Minibinder variants against a Haladaptataceae thioredoxin family protein

The starting design is a 94-residue helical minibinder, modelled against a mostly loop-lined surface of a thioredoxin family protein from Haladaptataceae. Every structure and outcome here comes from computation, and none is measured in an assay.

Target sequence: MTEILQFSTPSCGQCPQQAEILQSLAADRPDVQFEKIDATEATAKANEYGVRSVPSTIVLDDDGTVISKFDGLTQANAIENVL

Starting design: NNHNKASPGDPIYIKEIIKLLEEIAKLLEKDPDAGDIALKIADKIFDLAEKASSKKLLEKEYEKMLKKHPGLSEITRKELGFILSAAVEEIENN

Structure prediction before any mutation:
Amino acid sequence: MTEILQFSTPSCGQCPQQAEILQSLAADRPDVQFEKIDATEATAKANEYGVRSVPSTIVLDDDGTVISKFDGLTQANAIENVL
Amino acid sequence: NNHNKASPGDPIYIKEIIKLLEEIAKLLEKDPDAGDIALKIADKIFDLAEKASSKKLLEKEYEKMLKKHPGLSEITRKELGFILSAAVEEIENN
């Protein structure tokens, strides 16, 4: 089970678009889970993954190891290439 | 690492970090959806935090700054809180 985390904040203008991309991507892939995380509420978790900007997309393998980190609005194709 | 350097906390770096946080606060109060731009300003804060040594002084000066601006919105306070938490982590990881 691959997990995709998107870090967001309430003021993030591009975060809704990123979430739609990731939600659609995960909906087509039963082996992928998507979770959106508010970095202003989960600052320790944001620091764990070195998140300094939003949107930020973290792809984790089934052991919880980071496969890839994407900063900024990221197209589905780039994310699919690491799945 | 330089064993011959005394680094008794760096008020200059922390003063500049606080100045940039105030600029971010002004930006977000004018446009609450400007978080992307605010985080680009925060990149300079993170660069300064890499050179700072005292998270306690940063946290103290941040609290003073918030008290000077009691009318800041909840959204602005949350965004500043995220940026501050990241800056403290940069100091801790030096």

Binder helix 4 supplies most of the interface. Its E79 hydrogen bonds to target T9 and S11, while F82 lies among target A39, T40, V51 and R52. Binder S85 rests on target T43 and hydrogen bonds to target N47, and binder K78 and E90 form salt bridges with target E41 and R52, respectively. From helix 2, G35 makes a backbone hydrogen bond with target S11, L39 meets target S53 and V54, and F46 leans on target R52. Each round mutates the template, meaning the best binder so far.

Round 1 makes A86Q in helix 4, and predicted affinity decreases. The alanine sits against target R52, whereas the glutamine variant cannot be placed with confidence. A longer, polar side chain may be hard to fit where a methyl group already reaches the target. The template keeps A86.

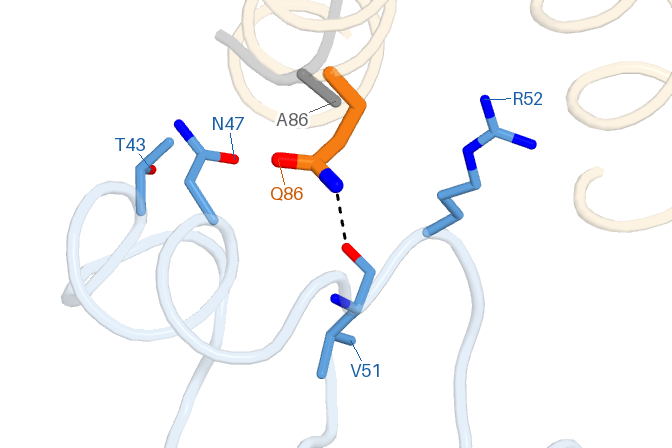
Binder A86Q near target T43, N47, V51 and R52, with the old side chain in gray, the new one in orange and target residues in blue. Throughout, dashed lines are the polar contacts of just the one model drawn; some don't hold up in repeat predictions, and the text doesn't count them.

Round 2 tries E90M, also in helix 4, and predicted binding is essentially unchanged. Methionine gives up the salt bridge to target R52 but still lies against that arginine. This suggests that the charge pair adds little, or that nonpolar contact makes up for it. The mutation is not carried forward.

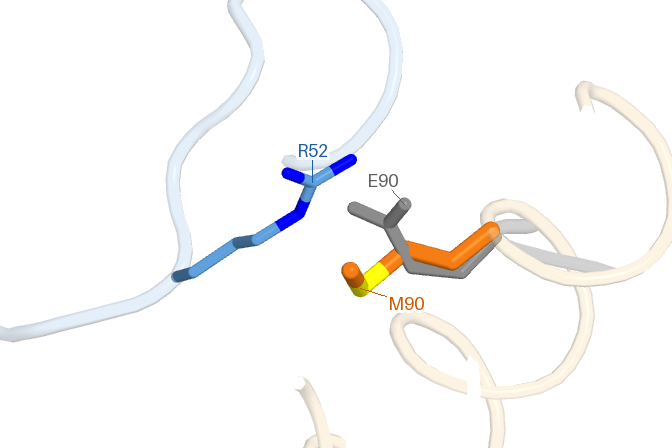
Binder E90M beside target R52.

In round 3, S85V in helix 4 is predicted to destabilize the complex. Serine touches target T43 and hydrogen bonds to target N47. Valine has no hydroxyl and adds a branch close to the backbone. Either could be the problem, but the variant has no reliable pose to show which. S85 stays.

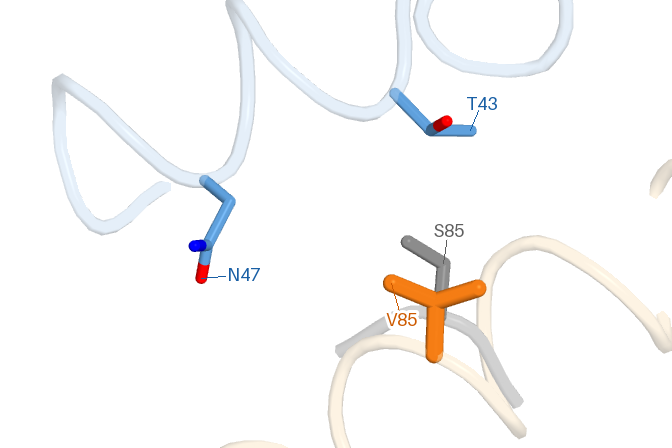
Binder S85V with target T43 and N47.

Round 4 reverses a helix 4 charge with E79K, and predicted affinity decreases sharply. The glutamate hydrogen bonds to target T9 and S11, including the S11 backbone. A carboxylate can accept bonds from hydroxyls and backbone NH groups, which lysine's ammonium group cannot do. That is a likely cause, although the variant's placement is uncertain. The template is unchanged.

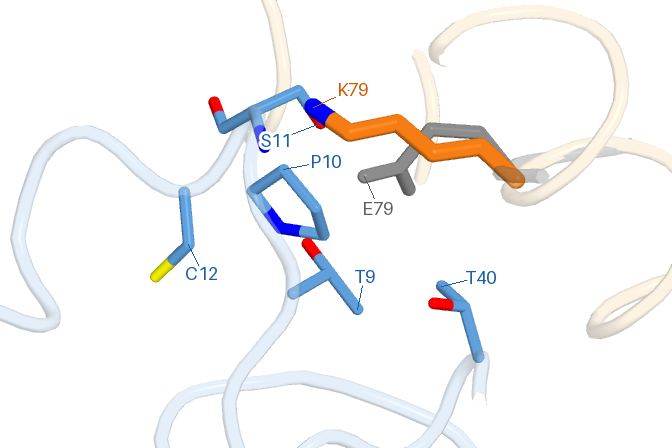
Binder E79K, laid onto the earlier design's pose, with target T9, P10, S11, C12 and T40.

Round 5 introduces I75F in helix 4, and predicted binding is improved. Isoleucine only grazes target S11, while phenylalanine rests against both target P10 and S11. Aromatic rings often pair well with proline, and the extra reach probably lets this one cover the loop. Binder K78 loses its contact with target T40, but the balance is favorable and I75F enters the template.

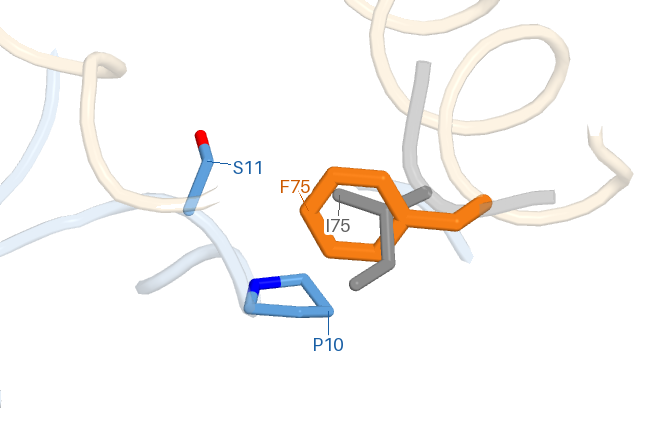
Binder I75F next to target P10 and S11.

Round 6 changes the same position with F75K, and predicted binding is reduced. Lysine still reaches target P10 and S11, so the contacts alone do not explain the difference. A broad, rigid ring may suit this surface better than a flexible, charged chain. F75 is retained.

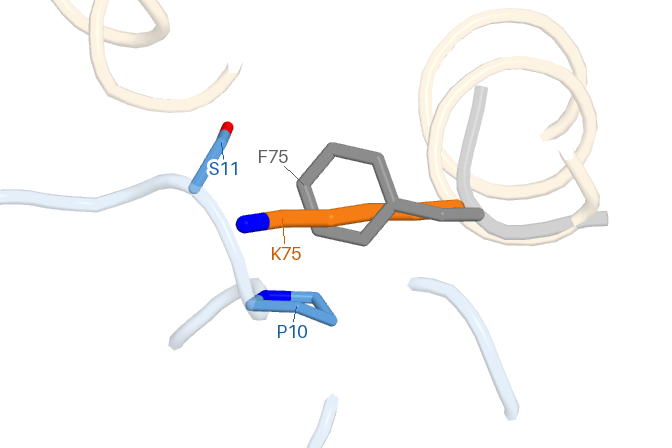
Binder F75K next to target P10 and S11.

In round 7, the loop mutation D33T leaves predicted affinity about where it was. Aspartate and threonine each make only glancing contact with target S11, so there seems to be little to gain or lose in this exchange. The template keeps D33.

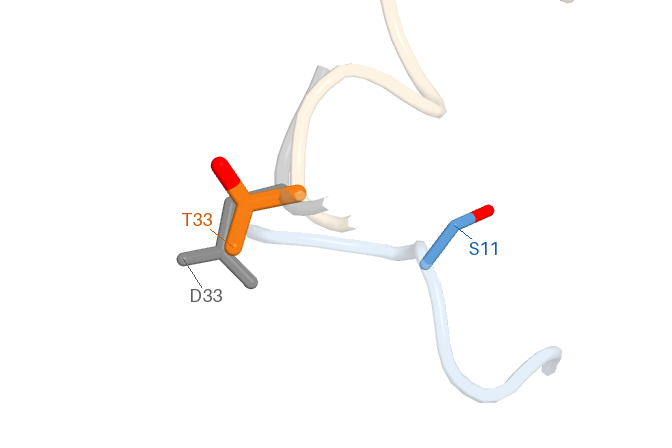
Binder D33T near target S11.

Round 8 puts G81S into helix 4, which is predicted to destabilize the complex substantially. Glycine just brushes target T43, and serine finds no consistent partner. A backbone hydrogen bond between binder S85 and target N47 also disappears. The added side chain may disturb how the helix sits, but these small contact changes do not account well for so large an effect. G81 stays.

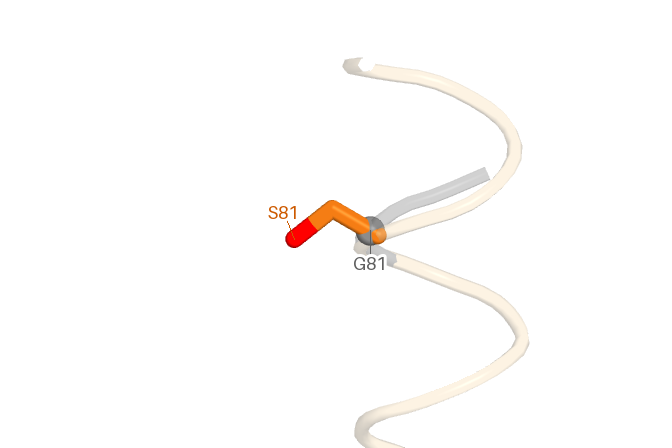
Binder G81S, with no target residue close enough to be drawn.

Round 9 makes L28Q in helix 1, and predicted binding is greatly reduced. The leucine has only marginal contact with target S11, and the variant yields no dependable pose. Since little direct contact is at stake, the leucine may instead support the binder's own hydrophobic packing, a role poorly suited to a polar amide. The mutation is dropped.

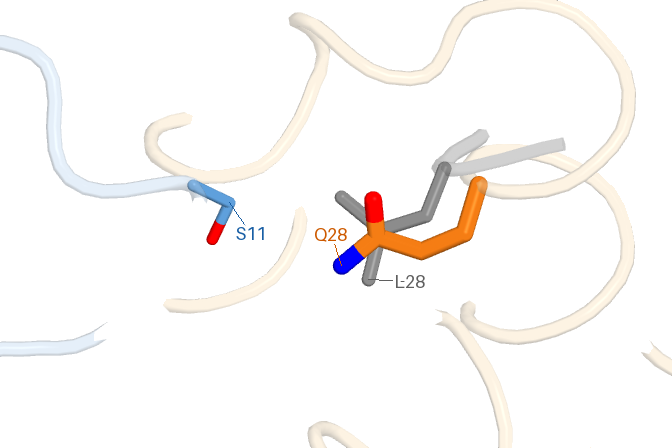
Binder L28Q near target S11.

With D36I in helix 2, round 10 brings a large decrease in predicted affinity. Aspartate lightly touches target G13 and Q14, and the isoleucine variant's position on the target is unresolved. Those light contacts offer no clear explanation, though a branched hydrophobic group may fit poorly beside polar backbone atoms. D36 remains.

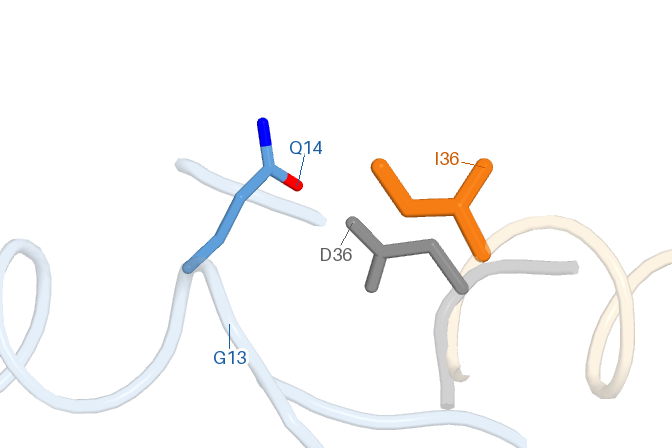
Binder D36I with target G13 and Q14.

Round 11 tries L39Q in helix 2, and predicted affinity increases markedly. In the template, leucine contacts only target S53. Glutamine lies against target S53 and V54 and hydrogen bonds to the V54 backbone. Loops often leave backbone groups available for bonding, and the amide plausibly satisfies one that leucine cannot. Elsewhere, binder K78, F82 and A86 gain packing with target E41, V54 and R52, respectively. The backbone hydrogen bond between binder S85 and target N47 is lost here too, so it appears dispensable. L39Q joins I75F in the template.

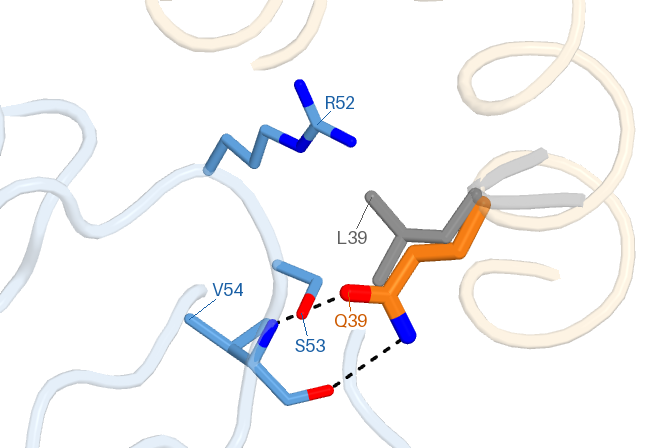
Binder L39Q alongside target R52, S53 and V54.

Round 12 combines E79K and S85V in helix 4, and predicted binding is much reduced. The pair removes the side chains that hydrogen bond to target T9, S11 and N47, and no trustworthy pose emerges. Each mutation was unfavorable alone, and the presence of binder F75 and Q39 does not rescue the combination. Neither mutation is kept.

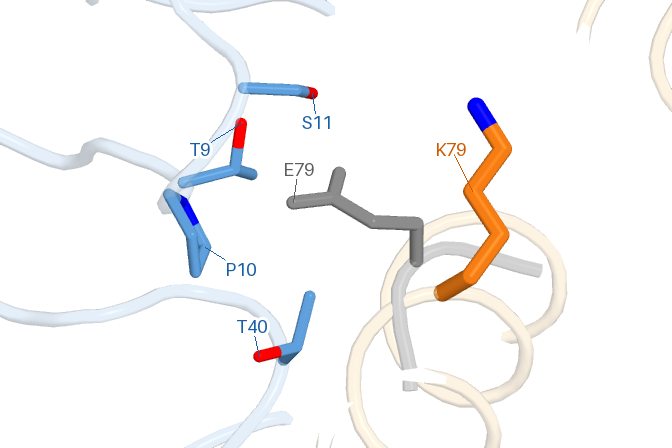
Binder E79K with target T9, P10, S11 and T40.

Round 13 pairs D33K in the loop with E89N in helix 4, and together they are predicted to stabilize the complex. Where aspartate only skimmed target S11, the longer lysine hydrogen bonds to the backbone of target P10. Asparagine keeps the contact that glutamate had with target N47, and binder D36 gains a hydrogen bond to the backbone of target G13. The new bonds are a plausible source of the gain, but neither mutation is tested alone, so the credit cannot be divided. Both enter the template.

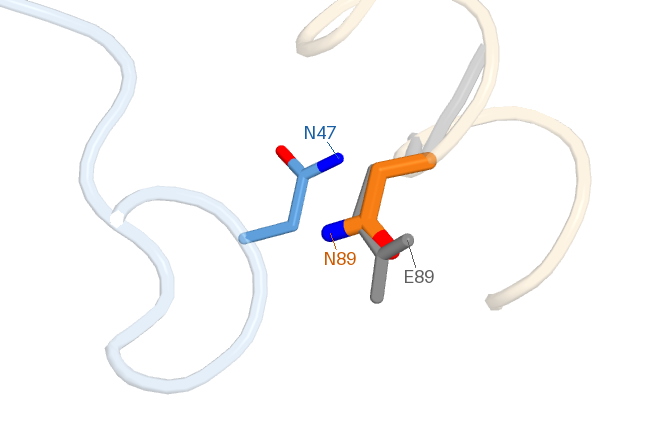
Binder E89N beside target N47.

Round 14 enlarges a helix 4 aromatic with F82W, and predicted affinity decreases. Phenylalanine nestles among target T9, A39, T40, V51, R52 and V54. Tryptophan gives up target V51 and picks up target T43 and S53, while the hydrogen bonds from binder D36 to target G13 and from binder E79 to target T9 vanish. The bigger ring probably shifts the binder enough to strain these polar contacts. F82 stays.

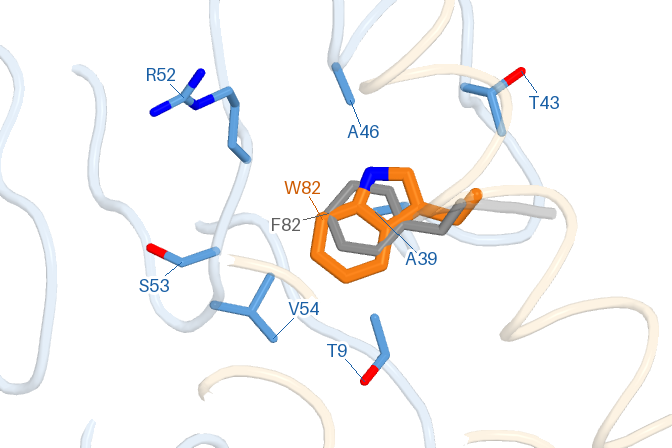
Binder F82W among target T9, A39, T43, A46, R52, S53 and V54.

In round 15, E79T in helix 4 is predicted to destabilize the complex severely. Threonine scarcely reaches target S11 and T40 and makes none of glutamate's hydrogen bonds. Binder D36 also loses its bond to target G13, and binder F82 its contact with target V54. Taken with E79K, this suggests that the site needs both the reach and the acceptor oxygens of glutamate. The template keeps E79.

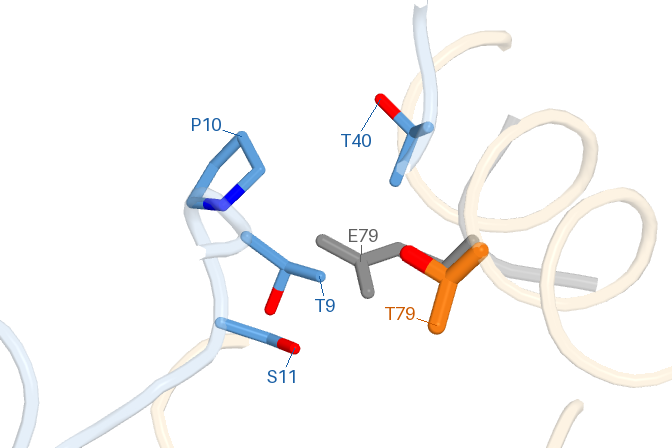
Binder E79T with target T9, P10, S11 and T40.

Round 16 makes G35D in helix 2, and predicted binding falls steeply. Aspartate touches target S11 and C12 and bonds to the backbone of target G13, but glycine's backbone-to-backbone bond with target S11 is gone. So are the bond from binder D36 to target G13 and the packing of binder Q39 and K78 against target V54 and E41. Glycine likely permits a close approach that the new side chain obstructs. G35 is retained.

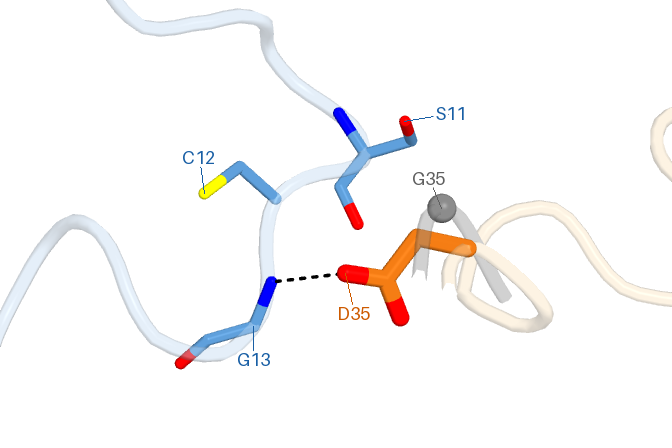
Binder G35D against target S11, C12 and G13.

Round 17 tests Q39V in helix 2, and predicted affinity decreases. Glutamine contacts target S53 and V54 and bonds to the V54 backbone, whereas valine holds no lasting contact with the target. Binder K78 also stops packing against target E41. Like leucine, valine lacks a hydrogen-bonding side chain, and it is probably too short as well. Q39 stays.

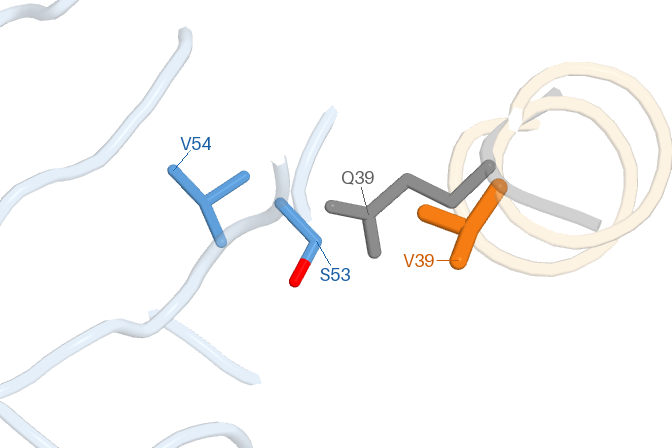
Binder Q39V near target S53 and V54.

The best design overall is the template from round 13, carrying D33K, L39Q, I75F and E89N. Its predicted binding is greatly improved over the start, and its interface is modelled with confidence.

Final design: NNHNKASPGDPIYIKEIIKLLEEIAKLLEKDPKAGDIAQKIADKIFDLAEKASSKKLLEKEYEKMLKKHPGLSEFTRKELGFILSAAVNEIENN

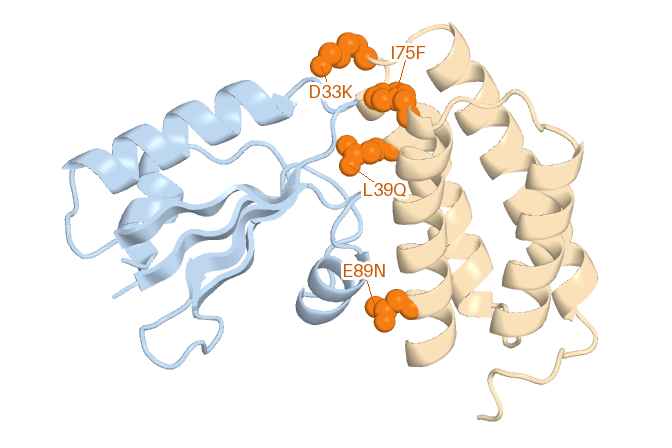
The whole final complex, with the target in pale blue, the binder in pale orange and the side chains that differ from the start as orange spheres.

The predictions favor a binder that hydrogen bonds to the target's loops and covers them with well-sized aromatic rings. Along target T9 to G13, that means glutamate at binder position 79, glycine at 35 for a close backbone approach, and phenylalanine at 75 against the proline. Binder D36 and K33 add bonds to the same loop's backbone, though K33 is supported only in combination with N89. Around target V51 to V54, the preference is for glutamine at binder position 39 to reach the backbone and phenylalanine at 82 to fill the space between loops.

Small residues are favored at binder positions 81, 85 and 86, with serine at 85 bonding to target N47. Binder L28 is worth keeping despite its slight contact, while position 90 tolerates methionine in place of its salt bridge. The predictions argue against shortening or reversing the charge of binder E79, placing aliphatic side chains at 36 or 39, and adding bulk at 35, 81, 82, 85 or 86, even when the larger residue makes new contacts of its own.